# Designing a minibinder against an OmpR/PhoB-type domain

The target is an OmpR/PhoB-type domain-containing protein from an Actinomycetes bacterium.

Target sequence: MVETEISGDSRPTPLDIEVLRILVASAGKIVGRDFIARQSGLDSTCARRVDASLVAIRRWLGSDALITVRRRGWMLTSEGQETAETFLRQQVDTSQ

Starting binder sequence: QSIYERFLKRLEKAKSAKDIENAIDNFYDDLEEEGLGEEANDAESELIRKGEIKAEWESPEEGARDAKKLAKRMEKLEKQGKFSAKKKNQ

The two are predicted to dock like this:
Amino acid sequence: MVETEISGDSRPTPLDIEVLRILVASAGKIVGRDFIARQSGLDSTCARRVDASLVAIRRWLGSDALITVRRRGWMLTSEGQETAETFLRQQVDTSQ
Amino acid sequence: QSIYERFLKRLEKAKSAKDIENAIDNFYDDLEEEGLGEEANDAESELIRKGEIKAEWESPEEGARDAKKLAKRMEKLEKQGKFSAKKKNQ
Repeated sequence: MVETEISGDSRPTPLDIEVLRILVASAGKIVGRDFIARQSGLDSTCARRVDASLVAIRRWLGSDALITVRRRGWMLTSEGQETAETFLRQQVDTSQ
Repeated sequence: QSIYERFLKRLEKAKSAKDIENAIDNFYDDLEEEGLGEEANDAESELIRKGEIKAEWESPEEGARDAKKLAKRMEKLEKQGKFSAKKKNQ
């Protein structure tokens, strides 16, 4: 068997962290994939990588924390903002 | 002529669920092209938080009803001088 790398499900990637920071900065407001990709330094051809980060973030924070706005993007709820800030604080402490 | 008038005219001509969805998508595209994307997101976010429109509408007719509420809100804010249309590349 080819060695299987431990998935990002248990550890956020740098992109996951940047996407989450963008969501927190815009908490309560809708943000779209292209905006997130641009703020994360991705070009338009890589914008779909943001989707993978959003899936992971929703899994970590819970589906009630990051709501999907049909055809528009995503929005952190007030509860999601608090959870996200705690998550980010924990990641900074471990990645220093 | 205005973005809001174009949206309503497309809805009047719509004959299918697909036509309704296209009209909604075109409305959002027009807002972005006029440089109103951030203002529209702010207004839409507020309406969702107030429970006046849904984040995930379940039918095209519901989506159109919610988009009309957004259009009214945007038109009101523009008349109040809270923003004006501007070029996207600014």

All structures and binding effects described here are computed predictions, not measurements.

## Binder helices 2 and 4

Round 1 makes the replacements K18->E and E75->K, and the predicted affinity rises. Neither position, in helix 2 and helix 4 respectively, holds a steady contact with the target before or after. Elsewhere, binder E21 gains a salt bridge to target R70. A more negative helix 2 may suit the target's arginines, although the effects of the two replacements cannot be separated. This variant becomes the parent sequence.

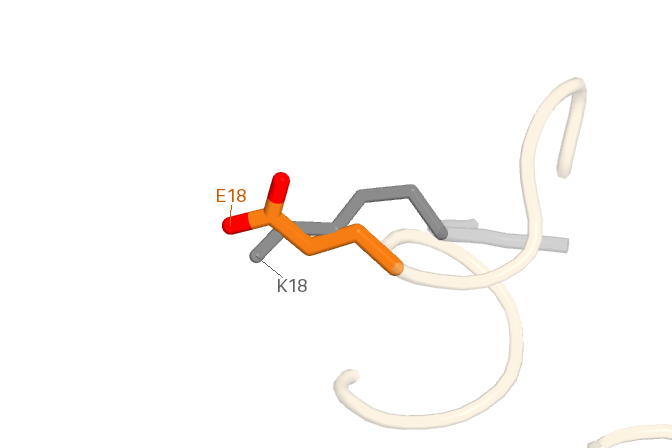
K18->E, with no target residue near enough to draw; close-ups show the old side chain in gray, the new one in orange and target residues in blue. Each close-up shows one of several predicted models, with close polar atoms joined by dashes; the description keeps to bonds found in a majority of the models.

After Y28->F and A71->V in round 2, the binder shows a predicted gain over the parent sequence. In helix 2, F28 lies against target R72 just as Y28 does, suggesting that the ring can serve without its hydroxyl. Position 71, in helix 4, has no lasting target contact as either alanine or valine. The contacts do not explain the gain, and both replacements are carried forward.

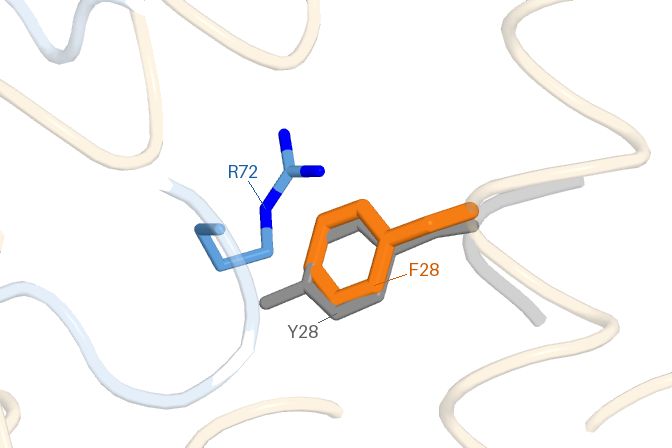
Y28->F beside target R72.

## Binder helix 3 and the following loop

Round 3 tests R49->M, and the predicted verdict is an impaired binder. From helix 3, R49 donates a hydrogen bond to the backbone of target G28 and rests against G28 and M75. Methionine keeps only the M75 contact. It is long and flexible like arginine but has no side-chain donor, so the missing hydrogen bond is a likely cause. R49 stays.

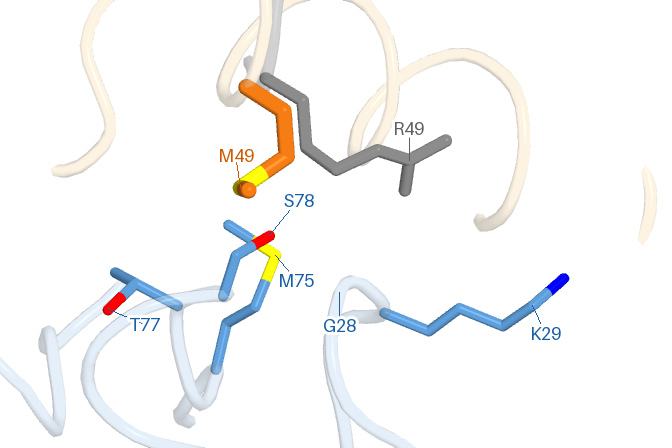
R49->M with target G28, K29, M75, T77 and S78.

In round 4, the E52->V variant is modelled as an improved binder. This loop position makes no steady target contact with either side chain, so the contacts offer no explanation. A β-branched valine might restrict the loop's motion, but that is conjecture. V52 joins the parent sequence.

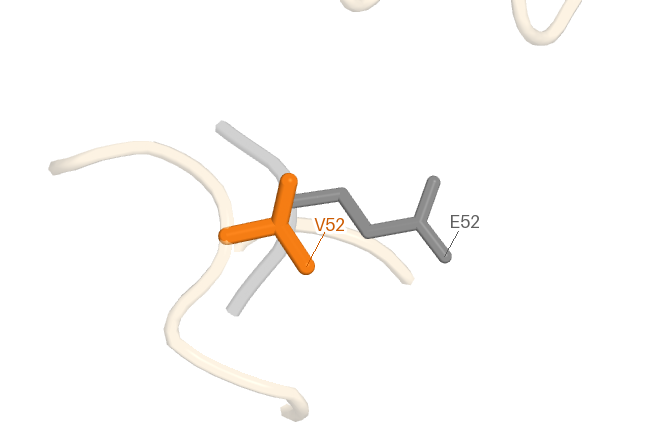
E52->V, with no target residue near enough to draw.

Round 5 applies R49->M to the parent sequence that now contains V52, and the predicted affinity falls. Methionine touches target T77 as well as M75 this time, but again gives up the hydrogen bond and packing at G28. The added contact apparently cannot pay for that loss, and arginine is retained.

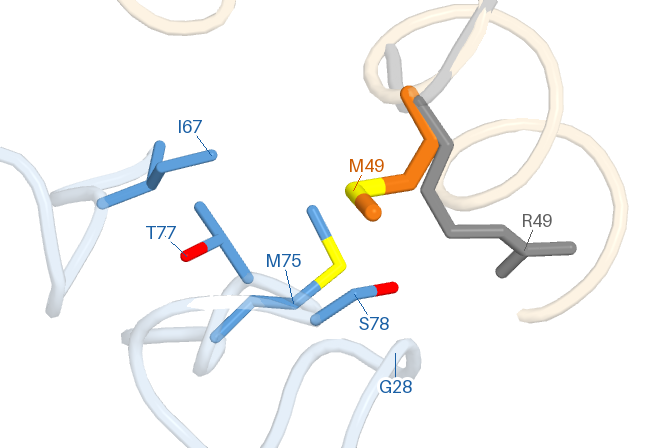
R49->M with target G28, I67, M75, T77 and S78.

After E56->A in round 6, the binder shows a large predicted loss. E56, in the binder's loop, lies against T68 on a target strand, whereas alanine only grazes T68 and R70. Glutamate's reach may matter, as may its negative charge near the target's arginines, although it forms no salt bridge. The replacement is discarded.

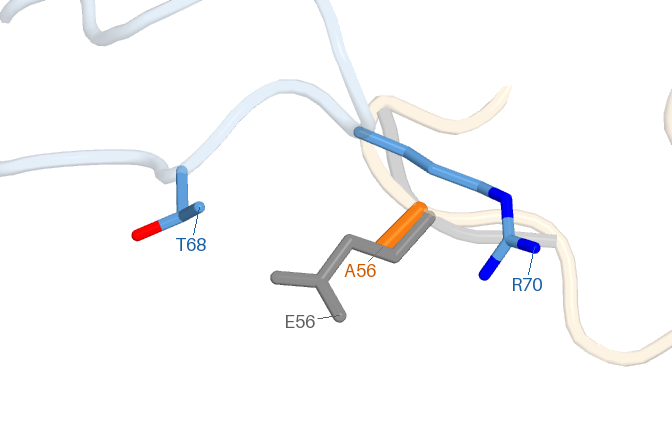
E56->A beside target T68 and R70.

Round 7 combines S45->V with E56->R, and the prediction is a severely impaired binder. S45, in helix 3, touches target K29 and hydrogen bonds to the backbone of I30. Valine contacts G28, K29, I30 and M75 but has no hydroxyl to make that bond. R56 leaves T68 for R70, bringing like charges together.

The changes spread further. Binder I48 loses target M75, R49 loses its bond to G28, and E21 trades its R70 salt bridge for simple packing. New salt bridges, from binder D25 to target R70 and binder D29 to target R71, evidently do not compensate. Either replacement could be responsible, and neither is kept.

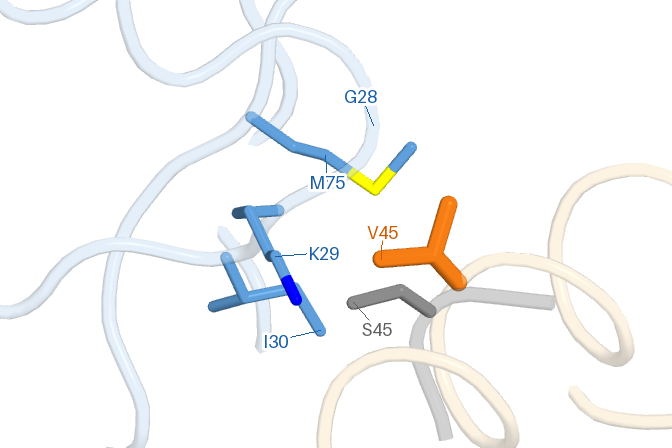
S45->V with target G28, K29, I30 and M75.

## Binder helices 2 and 3 and the target's loops

In round 8, the variant with N41->F and R49->F is modelled as a severely compromised binder. No reliable bound arrangement emerges, so its new contacts are unknown. In the parent sequence, N41 of helix 3 touches target I30 and hydrogen bonds to its backbone, while R49 bonds to the backbone of G28. Phenylalanine side chains can make neither bond, which may leave the helix poorly anchored. Both replacements are dropped.

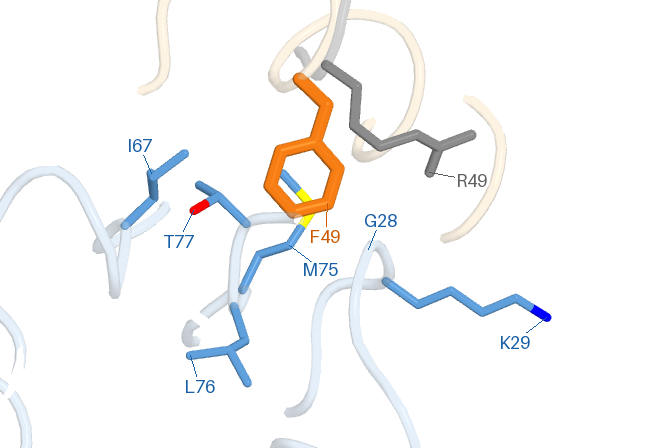
R49->F, laid onto the parent's pose, with target G28, K29, I67, M75, L76 and T77.

Under E21->Y and I48->L in round 9, the predicted affinity drops sharply. E21, in helix 2, forms salt bridges with target R70 and R71, while neutral tyrosine merely leans on R70. L48, in helix 3, preserves isoleucine's contacts with target V69 and M75 and adds I30.

Binder E18 and N22 pick up a salt bridge and a hydrogen bond, respectively, to target R71. However, the binder's loop loses its hold: A55 gives up its contact with target V69 and its backbone hydrogen bond with R70, and E56 leaves T68. Either the lost charge or leucine's different branching might shift the binder. The parent sequence stands.

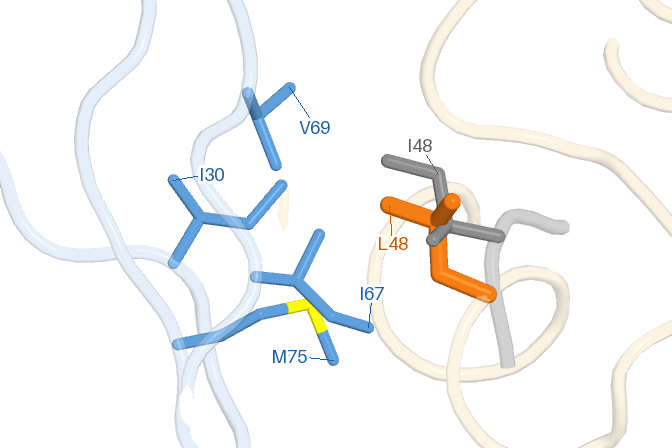
I48->L with target I30, I67, V69 and M75.

After N41->S and R49->V in round 10, the binder shows a large predicted loss, and its position on the target is uncertain. Serine is polar but may be too short to reproduce asparagine's bond to target I30. Valine has neither the reach nor the donor groups that arginine offers target G28. Their shares of the loss are unknown, and neither is adopted.

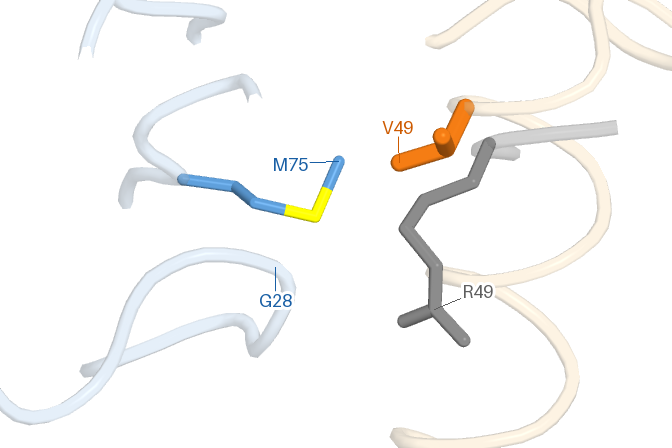
R49->V beside target G28 and M75.

Round 11 tests N41->M alone, and the predicted verdict is a severely impaired binder. Once more the model cannot place it with confidence. Methionine could in principle pack against target I30, but it cannot imitate an amide's hydrogen bonding. This single replacement points to N41 as an anchor in its own right, and asparagine remains.

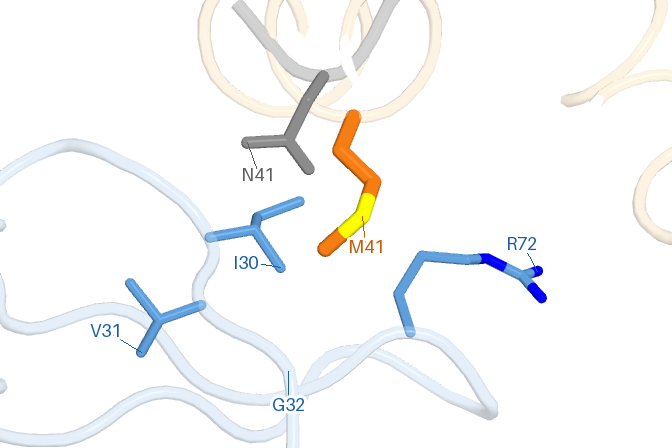
N41->M with target I30, V31, G32 and R72.

In round 12, the variant with N41->H and A55->V is modelled as a much weaker binder, with no dependable bound structure. Histidine can hydrogen bond, but its ring presents different geometry from the amide that meets target I30. In the loop, A55 sits against target V69 and shares a backbone-to-backbone hydrogen bond with R70, a close approach that valine might crowd. Since N41 is sensitive on its own, the cost of A55->V is unresolved. Neither is carried forward.

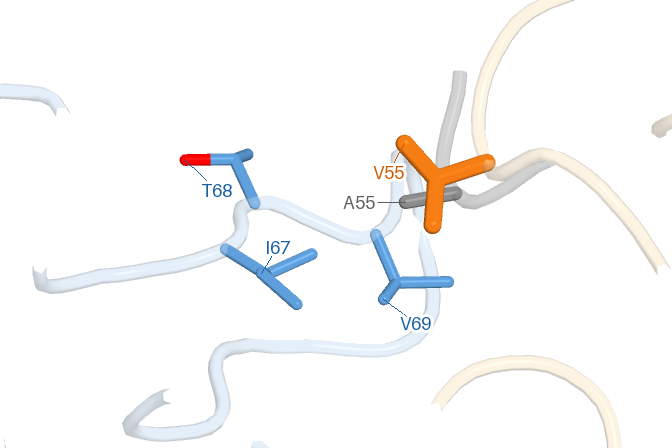
A55->V with target I67, T68 and V69.

## Contacts along target T68 to R71

Under E56->H in round 13, the predicted affinity declines. Histidine gives up glutamate's contact with target T68 and finds no steady substitute. Like alanine and arginine, it lacks both the negative charge and firm T68 packing, so either feature could matter. The contacts do not explain why histidine costs less than alanine. E56 is kept.

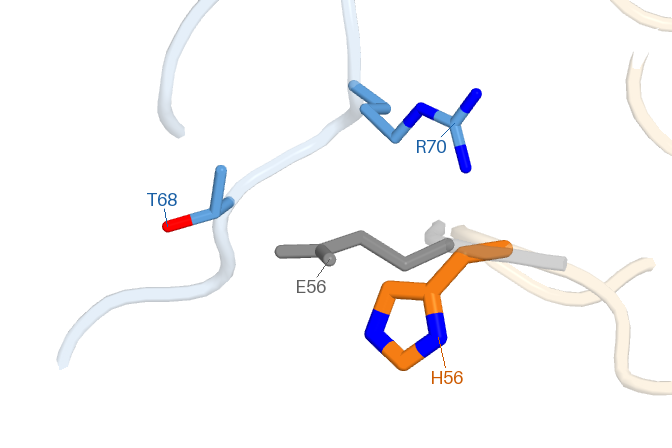
E56->H beside target T68 and R70.

After D25->W and W57->L in round 14, the binder shows a large predicted loss. In helix 2, the salt bridge from D25 to target R71 gives way to tryptophan packing. In the loop, W57 lies against target R70, whereas L57 makes a backbone hydrogen bond to it instead. The lost charge pair and the lost aromatic surface are both plausible causes, and both replacements are set aside.

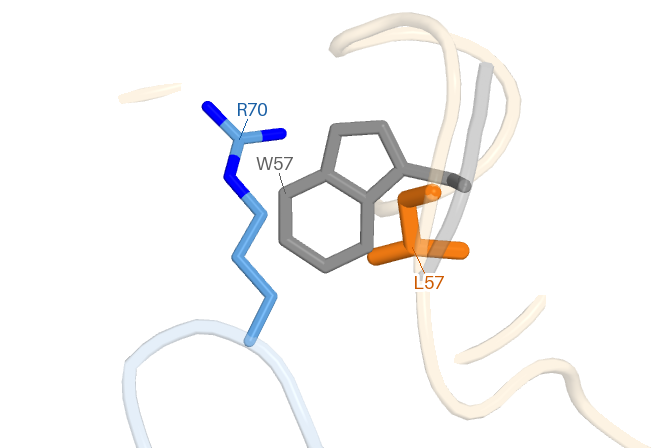
W57->L beside target R70.

Round 15 tests I48->T, and the prediction is a severely impaired binder with no trustworthy placement on the target. I48 fits against the nonpolar side chains of target V69 and M75. Threonine preserves the β-branch but is smaller and brings a hydroxyl to that patch, so size and hydrophobicity probably matter here. Isoleucine stays.

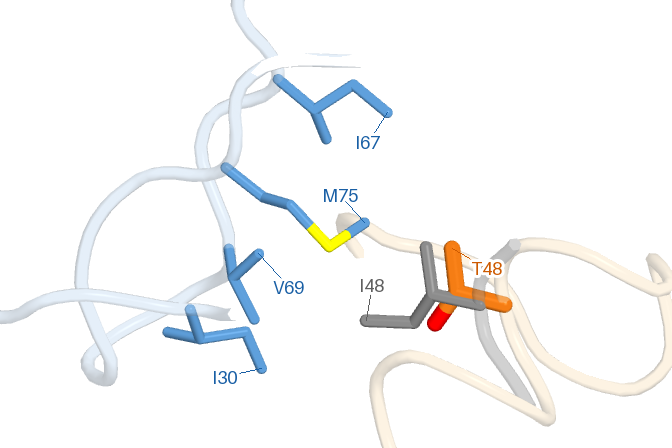
I48->T, laid onto the parent's pose, with target I30, I67, V69 and M75.

In round 16, the E21->D variant is modelled as an improved binder. Aspartate keeps the salt bridge to target R70 and packs against R71 in place of glutamate's salt bridge there. Unlike tyrosine, it preserves the negative charge. Its shorter side chain may have less mobility to lose on binding, though the contacts alone do not account for the gain. D21 is carried forward.

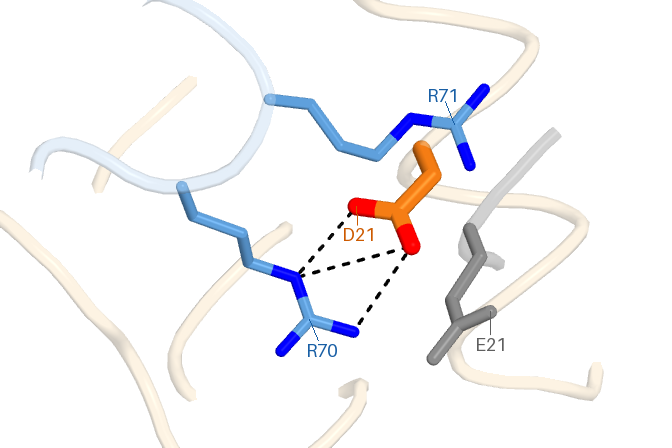
E21->D beside target R70 and R71.

## The assembled interface

The best design overall carries K18->E, E21->D, Y28->F, E52->V, A71->V and E75->K. It is predicted to bind far better than the starting design, and its interface is modelled with confidence.

Final binder sequence: QSIYERFLKRLEKAKSAEDIDNAIDNFFDDLEEEGLGEEANDAESELIRKGVIKAEWESPEEGARDAKKLVKRMKKLEKQGKFSAKKKNQ

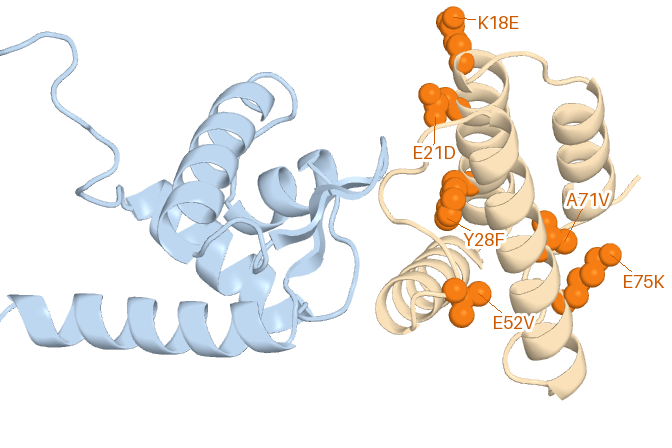
The final complex, with the target in pale blue, the binder in pale orange and side chains that differ from the start as orange spheres.

## What the target asks of a binder

The predictions favor a helix 3 that hydrogen bonds to the backbone of the target's G28 to I30 loop, using the amide of N41, the hydroxyl of S45 and the long donor side chain of R49. Beside these, hydrophobic I48 covers target V69 and M75. Single replacements support N41, I48 and R49, while S45 is changed only in a pair. Binder D42, which pairs with target K29, and E44, which touches I30 and R72, are untested.

Toward the target's arginines, the predictions favor acidic and aromatic side chains: binder D21 for R70, D25 for R71, F28 for R72 and W57 for R70. In the loop, they favor keeping small A55 against target V69 and glutamate at position 56 against T68. The evidence for D25, F28, A55 and W57 comes from contacts and paired replacements only.

The predictions argue against trading hydrogen bonds or salt bridges for nonpolar bulk, placing a small polar residue at position 48, or replacing E56. The predicted gains come instead from conservative replacements at the interface and from positions with no steady target contact.